Single replacements in a nanobody modelled against the putative HNH nuclease YajD

Target sequence (YajD, possibly one domain of it): MPTINKPKRKKPKTNNQYDSERRRIYNSERWRSLRLRKFAANPLCEVCEEKGLTVPAEDIHHIKSFMGTDDRVTRNQLAYDMENLMSLCKRCHQIEHNKL

Starting nanobody (VHH) sequence: QVQLQESGGGLVQAGGSLRLSCAASGNPFGDEFLGWYRQAPGKERELVAGIIWNGYLLYADSVKGRFTISRDNAKNTVYLQMNSLKPEDTAVYYCAVFKERDGSGASIDAYWGQGTQVTVSS

Modelled complex:
Amino acid sequence: MPTINKPKRKKPKTNNQYDSERRRIYNSERWRSLRLRKFAANPLCEVCEEKGLTVPAEDIHHIKSFMGTDDRVTRNQLAYDMENLMSLCKRCHQIEHNKL
Amino acid sequence: QVQLQESGGGLVQAGGSLRLSCAASGNPFGDEFLGWYRQAPGKERELVAGIIWNGYLLYADSVKGRFTISRDNAKNTVYLQMNSLKPEDTAVYYCAVFKERDGSGASIDAYWGQGTQVTVSS
């Protein structure tokens, strides 16, 4: 899940390149459309489904982080790859986040 | 907050037709997605048809040309017209509405109906 709750400074000292690149991707129309298509395709938590449980997904998780590269072409490939996404409930999303 | 009630399911002969309706109560505006899913015994729930926020229609390949999704905003109702039904269309059909939680794109709230059974006999 992207975080948008970062504190904002009163001046324009928000030029953290890491945060700016994340925000560019998550605010893009390409991401918005892809996230919705992934959610529509897999509306239940995929981890819970493998365990035989029916639990709604709440978040779309990138399996391989797109922020692990400085190359923008590779970053975009990872960010916008349907095969690099999982639909997860909040609990499973937190568990996957903690493994990174 | 949003409650969804499906209707129109039942038993029908192969080749027949059914029209499913999904009535929404609460505030349906701001929807990212409106659609129909189905789940047969022993199978995962799958998308059947949907309308996304920009008006594009989604259909599973297995239903293209046979099923039509539509909506009536005045009645807060979404429909699935199912023609040329086959035994493999037998499933519980669920209406779903996805809403963006806070406009940021970070989280989606999904609302589901209780489901309506469709059984297609040969």

The site examined lay mainly on a helical stretch of the target, where Arg32, Arg35 and Arg37 were interspersed with Trp31, Ser33, Leu36, Phe39 and Ala40. It extended to Tyr26, the strand from Glu58 to Ile60, and Lys90 and His93. Residues were numbered sequentially along each chain, without an antibody numbering scheme. Binding was never measured; all structures and outcomes described here were computed. Each round made one replacement in the template, meaning the best design up to that point. The first template was the starting nanobody, which could not be placed on the target with confidence.

Round 1. F98K exchanged an aromatic side chain in the binder's CDR3 for a flexible, positively charged one. Without a settled pose, no contacts could be assigned to Phe98. The replacement rendered the binder less sticky toward the target in the prediction, and the template was retained. The variant had no reliable pose either, so no particular contact could account for the decline.

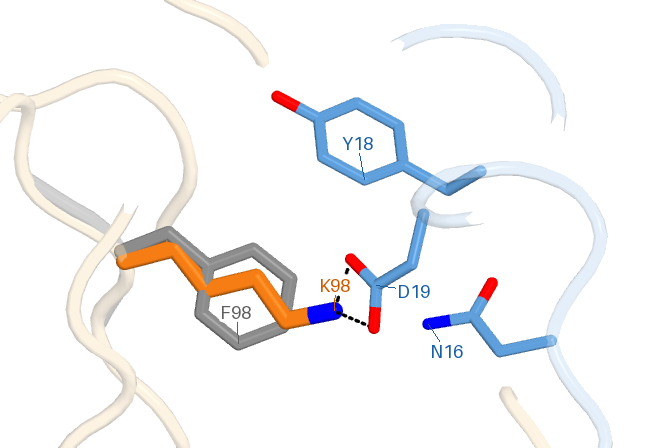
F98K near target Asn16, Tyr18 and Asp19, with the old binder laid onto the new pose, the old side chain in gray, the new one in orange and target residues in blue. In every panel, a dashed line is a polar contact in that particular model; the text follows the consensus of the predictions, so the two can differ.

Round 2. G105P replaced a CDR3 glycine whose contacts were likewise undefined. For this binder, the change was predicted to help binding greatly, and the variant became the template. A defined pose emerged, in which Pro105 rested against target Tyr26 and its backbone hydrogen-bonded to target Trp31 and Arg35. Glycine allows many backbone conformations and proline few, so the replacement may have held the loop in a shape suited to the site while offering a nonpolar ring to the tyrosine.

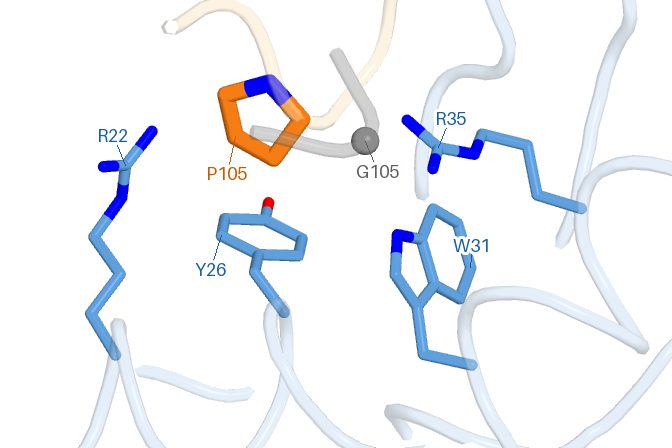
G105P with target Arg22, Tyr26, Trp31 and Arg35, the old binder laid onto the new pose.

Round 3. N54Y enlarged a CDR2 residue that had only grazed target Ser33. The variant lost predicted affinity and was set aside. Tyr54 found no lasting partner. Binder Glu32 gained contact with target Leu36, but binder Ile52 and Trp53 lost their packing on target Arg37 and Arg32, respectively. The bulky ring probably disturbed the seating of its CDR2 neighbours without contributing anything itself.

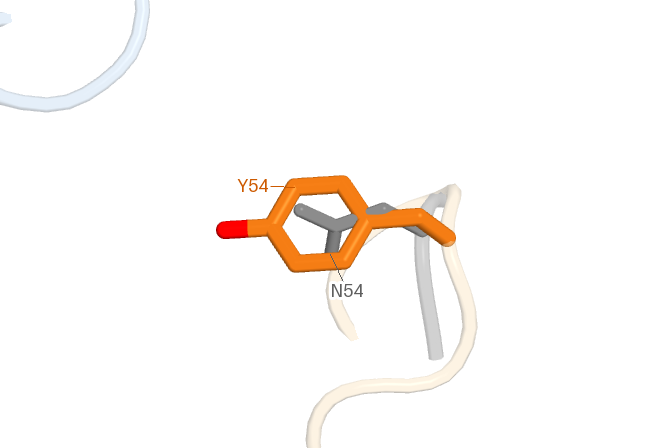
N54Y, with the old binder laid onto the new pose and no target residue near enough to be drawn.

Round 4. F98Y added a hydroxyl to the CDR3 ring that now lay against target Phe39 and Ala40. In terms of predicted binding, this was a large step backward from the template. Tyr98 kept Phe39 but lost Ala40, as did binder Phe33, and packing by binder Ile52 and Glu100 also diminished. New salt bridges from binder Glu32 to target Arg32 and Arg35, and a contact between binder Trp112 and target Pro56, did not compensate. This nonpolar patch seemed to accommodate a polar group poorly.

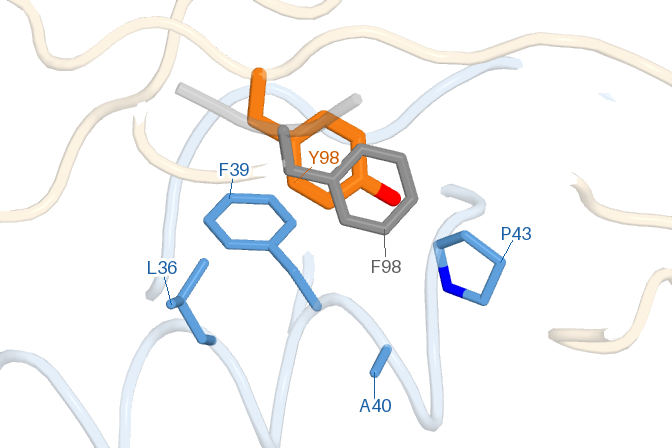
F98Y with target Leu36, Phe39, Ala40 and Pro43.

Round 5. E100F replaced a CDR3 glutamate that packed against target Arg32 and Arg35 and formed salt bridges with both. After the replacement, the binder was expected to bind far more loosely, and the template stood. Phe100 retained only packing on Arg35, while binder Ile52 lost target Arg37 and binder Phe98 lost target Ala40. A rigid ring unable to make conventional hydrogen bonds was probably a poor partner for these arginines.

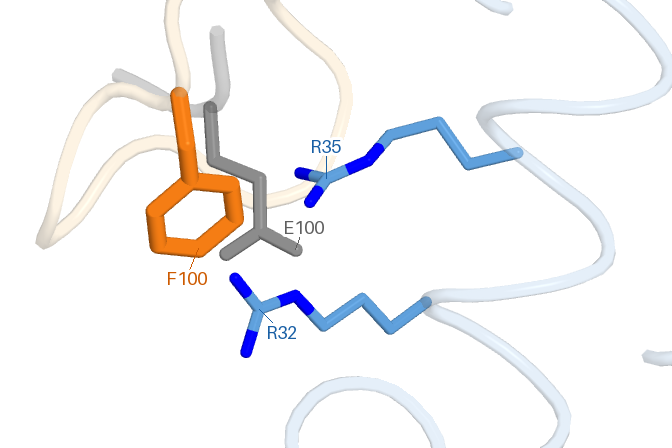
E100F with target Arg32 and Arg35.

Round 6. A110T altered a small CDR3 residue in contact with target Phe39. Set against the template, the variant greatly underperformed in predicted binding. Thr110 still touched Phe39, but binder Glu100 no longer packed on target Arg35, and binder Pro105 lost both its contact with target Tyr26 and its hydrogen bond to Trp31. These distant losses suggested that the larger, branched side chain had shifted the way the loop sat.

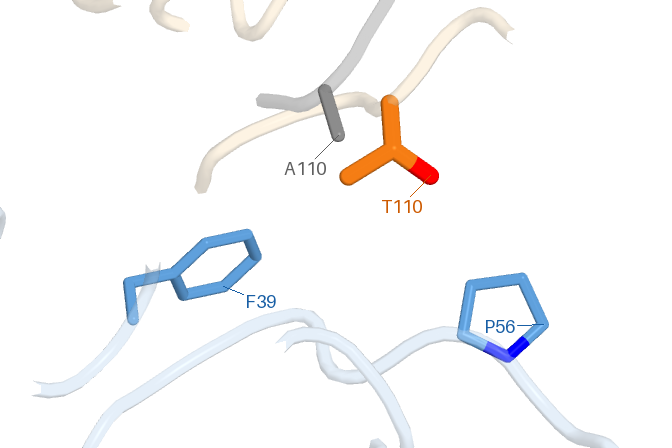
A110T with target Phe39 and Pro56.

Round 7. D31Y placed an aromatic residue in CDR1, where the aspartate had made only marginal contact with target Arg32. The replacement left the modelled binder less sticky toward the target and was not kept. Tyr31 made no persistent contact, although binder Glu32 gained packing on target Leu36. The contacts offered little explanation, but removing a negative charge near an arginine may have contributed.

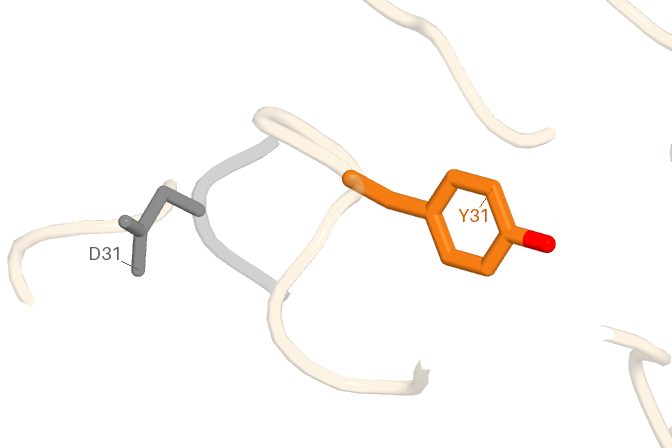
D31Y, with the old binder laid onto the new pose and no target residue within drawing range.

Round 8. E100Q converted the glutamate that packed and paired with target Arg32 and Arg35 into a neutral amide of similar size. The change was computed to help binding, and it joined G105P in the template. Gln100 gave up the salt bridges but kept the packing, reached target Leu36, and hydrogen-bonded to Arg35 and to the backbone of Arg32. Binder Pro105 lost its bond to target Trp31. Unlike a charged glutamate or a phenylalanine, glutamine can both donate and accept hydrogen bonds, which may have mattered more here than charge.

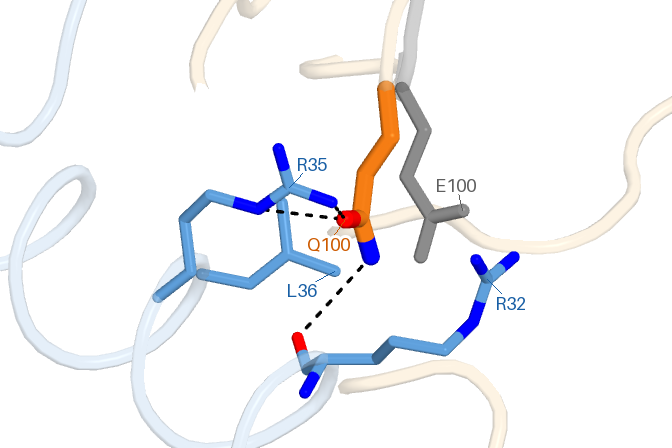
E100Q with target Arg32, Arg35 and Leu36.

Round 9. S104T added a methyl group to a CDR3 serine that only brushed target Arg35. The variant kept about the same predicted affinity, and the template was unchanged. Thr104 touched Arg35 just as lightly, suggesting that the extra methyl had nothing to pack against or collide with.

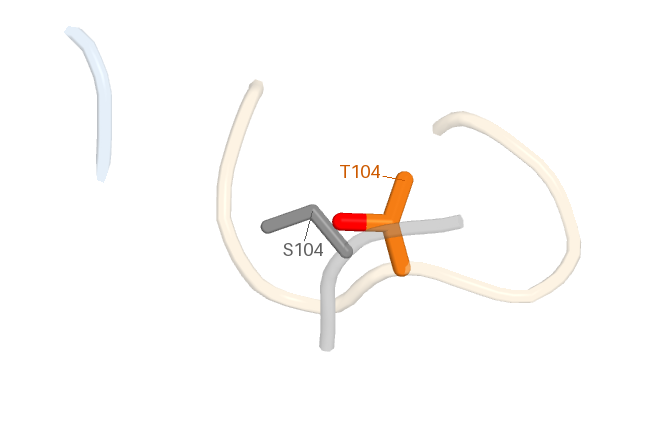
S104T, with no target residue close enough to be drawn.

Round 10. F33L exchanged the CDR1 ring lying on target Leu36 and Ala40 for a smaller aliphatic side chain. For predicted binding, this was a major setback relative to the template. Leu33 retained Leu36 but no longer reached Ala40. Hydrophobic character alone was evidently insufficient, and the length and flat shape of phenylalanine were probably needed to cover this part of the helix.

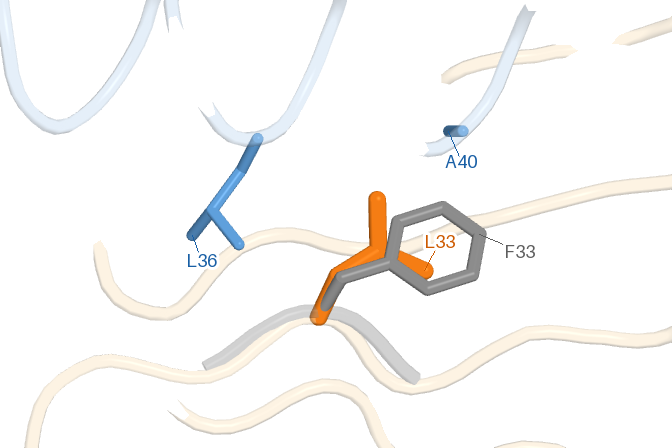
F33L with target Leu36 and Ala40.

Round 11. Y56K replaced the CDR2 tyrosine that packed against target Arg37. Afterwards the binder was predicted to bind much more loosely, and the variant was dropped. Lys56 had no stable contact. Binder Ile52 also lost Arg37, binder Phe33 lost target Ala40, and the salt bridge to target Arg32 passed from binder Asp31 to Glu32. Binder Arg101 paired with target Glu58 and binder Pro105 regained target Trp31, without offsetting these losses. An aromatic ring can lie favorably against arginine, whereas lysine was likely repelled by it.

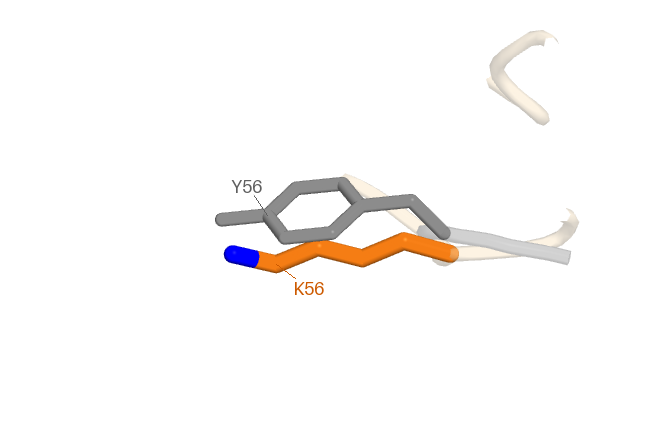
Y56K, with the old binder laid onto the new pose and no target residue near enough to appear.

Round 12. I108D changed a CDR3 residue that packed on target Arg35 and Phe39 and shared a backbone hydrogen bond with target Glu58. Its computed binding fell far below that of the template, which was retained. The variant could no longer be positioned reliably. A short, charged side chain would have supplied little nonpolar surface for Phe39 and might have been repelled by Glu58, although no new contacts were available to test this reading.

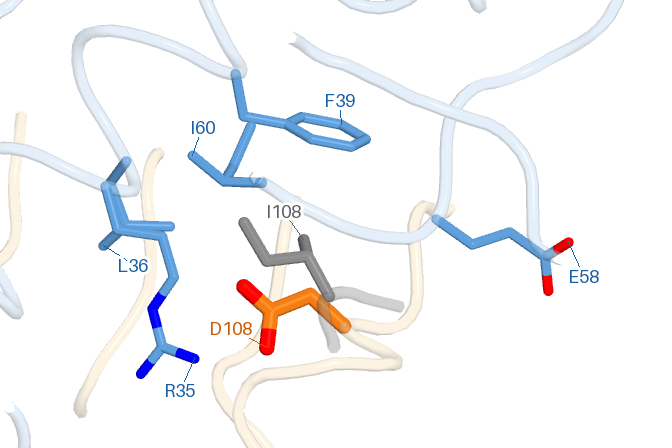
I108D with target Arg35, Leu36, Phe39, Glu58 and Ile60, the variant laid onto the earlier design's pose.

Round 13. F98E introduced a negative charge in place of the CDR3 ring on target Phe39 and Ala40. The replacement made the binder less sticky in the model and was not adopted. The pose shifted, with Glu98 forming a salt bridge to target Arg35 and touching Phe39, but not Ala40. Binder Phe33 and framework Tyr37 also lost Ala40, the latter packing on Phe39 instead. Binder Arg45 met target Pro43, and binder Glu32 again took over target Arg32 from Asp31. Lysine, tyrosine and glutamate had all fared worse than phenylalanine, consistent with a preference for a wholly nonpolar side chain.

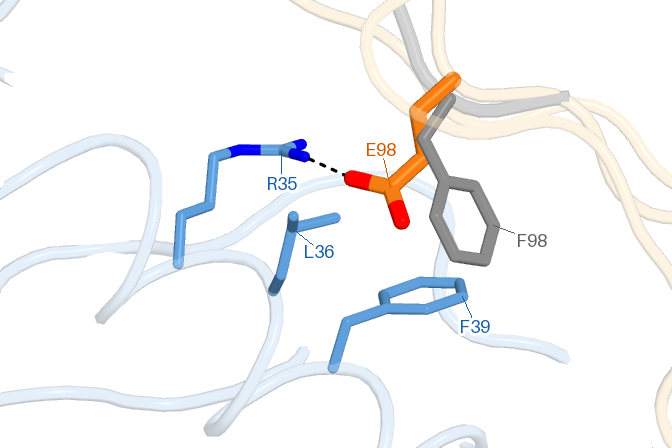
F98E with target Arg35, Leu36 and Phe39, the old binder laid onto the new pose.

Round 14. F33Y added a hydroxyl to the CDR1 ring that covered target Leu36 and Ala40. For this binder, the replacement was predicted to hinder binding, and the template stood. Tyr33 preserved both contacts, so these did not explain the decline. A hydroxyl beside nonpolar residues may have carried a cost, though a smaller one than the loss of the ring in F33L.

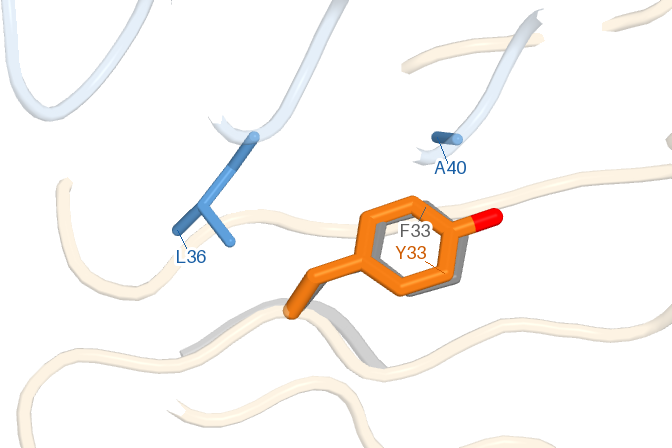
F33Y with target Leu36 and Ala40.

Round 15. A106Y enlarged a CDR3 residue whose contact had been a backbone hydrogen bond with target Ile60. The variant gained predicted affinity and became the template. Tyr106 kept that bond and added packing against target Asp59 and His93. Binder Arg101 formed a salt bridge with target Glu58, and binder Pro105 recovered its bond to target Trp31. With the backbone already anchored, the ring could probably cover polar surface that alanine had left unused.

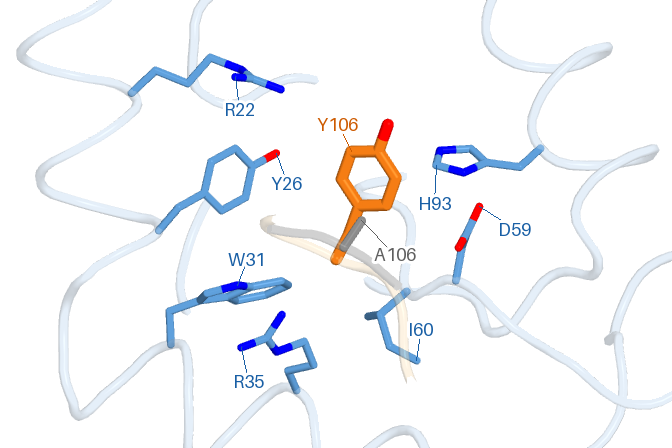
A106Y with target Arg22, Tyr26, Trp31, Arg35, Asp59, Ile60 and His93.

Round 16. R101A truncated the CDR3 arginine that paired with target Glu58 but also lay near the like-charged target Lys90. In predicted binding, this was neither a gain nor a loss, so the template kept its arginine. Ala101 made no steady contact, and binder Ser104 lost a backbone hydrogen bond to target Arg35. Relief of the repulsion may have roughly balanced the lost interactions.

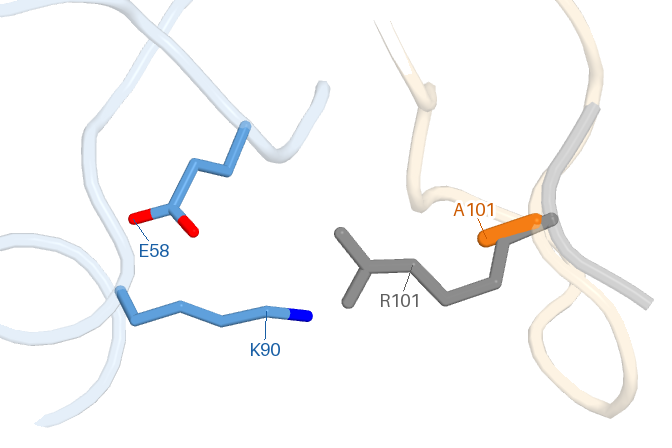
R101A with target Glu58 and Lys90.

Round 17. S107N replaced a CDR3 serine that hydrogen-bonded to target Asp59 and Lys90. After the change, the binder was expected to bind more loosely, and the variant was set aside. Asn107 lost both bonds and only skimmed target Arg35 and Glu58. Binder Arg101 lost its contacts with Glu58 and Lys90, and binder Pro105 its bond to target Trp31. The longer amide probably did not fit where the compact hydroxyl had.

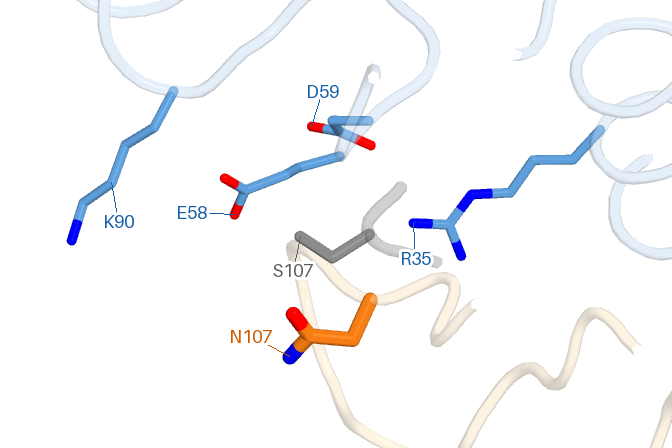
S107N with target Arg35, Glu58, Asp59 and Lys90.

The best design overall carried E100Q, G105P and A106Y, all in CDR3. It had a confidently modelled interface and far better predicted binding than the starting nanobody.

Final sequence: QVQLQESGGGLVQAGGSLRLSCAASGNPFGDEFLGWYRQAPGKERELVAGIIWNGYLLYADSVKGRFTISRDNAKNTVYLQMNSLKPEDTAVYYCAVFKQRDGSPYSIDAYWGQGTQVTVSS

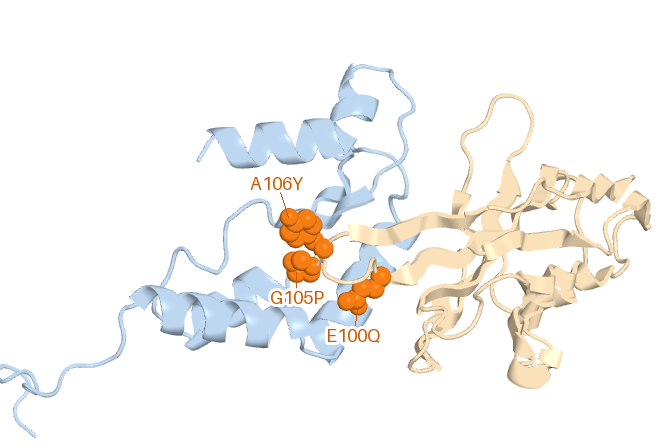
The whole final complex, with the target in pale blue, the binder in pale orange and the side chains that differ from the start as orange spheres.

Taken together, the predictions favored close nonpolar packing on the target's Leu36, Phe39 and Ala40 patch, with binder phenylalanines at 33 and 98, isoleucine at 108 and a small alanine at 110. Along the target's arginines, they favored an aromatic residue at binder position 56 against Arg37, supported by Ile52 and Trp53 on the same helix, and a neutral amide at 100 to hydrogen-bond with Arg35. Further along CDR3, they favored proline at 105 against target Tyr26, tyrosine at 106 over Asp59 and His93, and serine at 107 between Asp59 and Lys90, with the backbone of binder residues 106 and 108 paired to the target strand. Binder positions 101 and 104 tolerated the replacements tried. The predictions disfavored hydroxyls or charges on the nonpolar patch, a positive charge facing target Arg37, larger side chains at binder positions 107 and 110, and aromatic rings at 31, 54 and 100. New salt bridges did not make up for lost packing in any variant.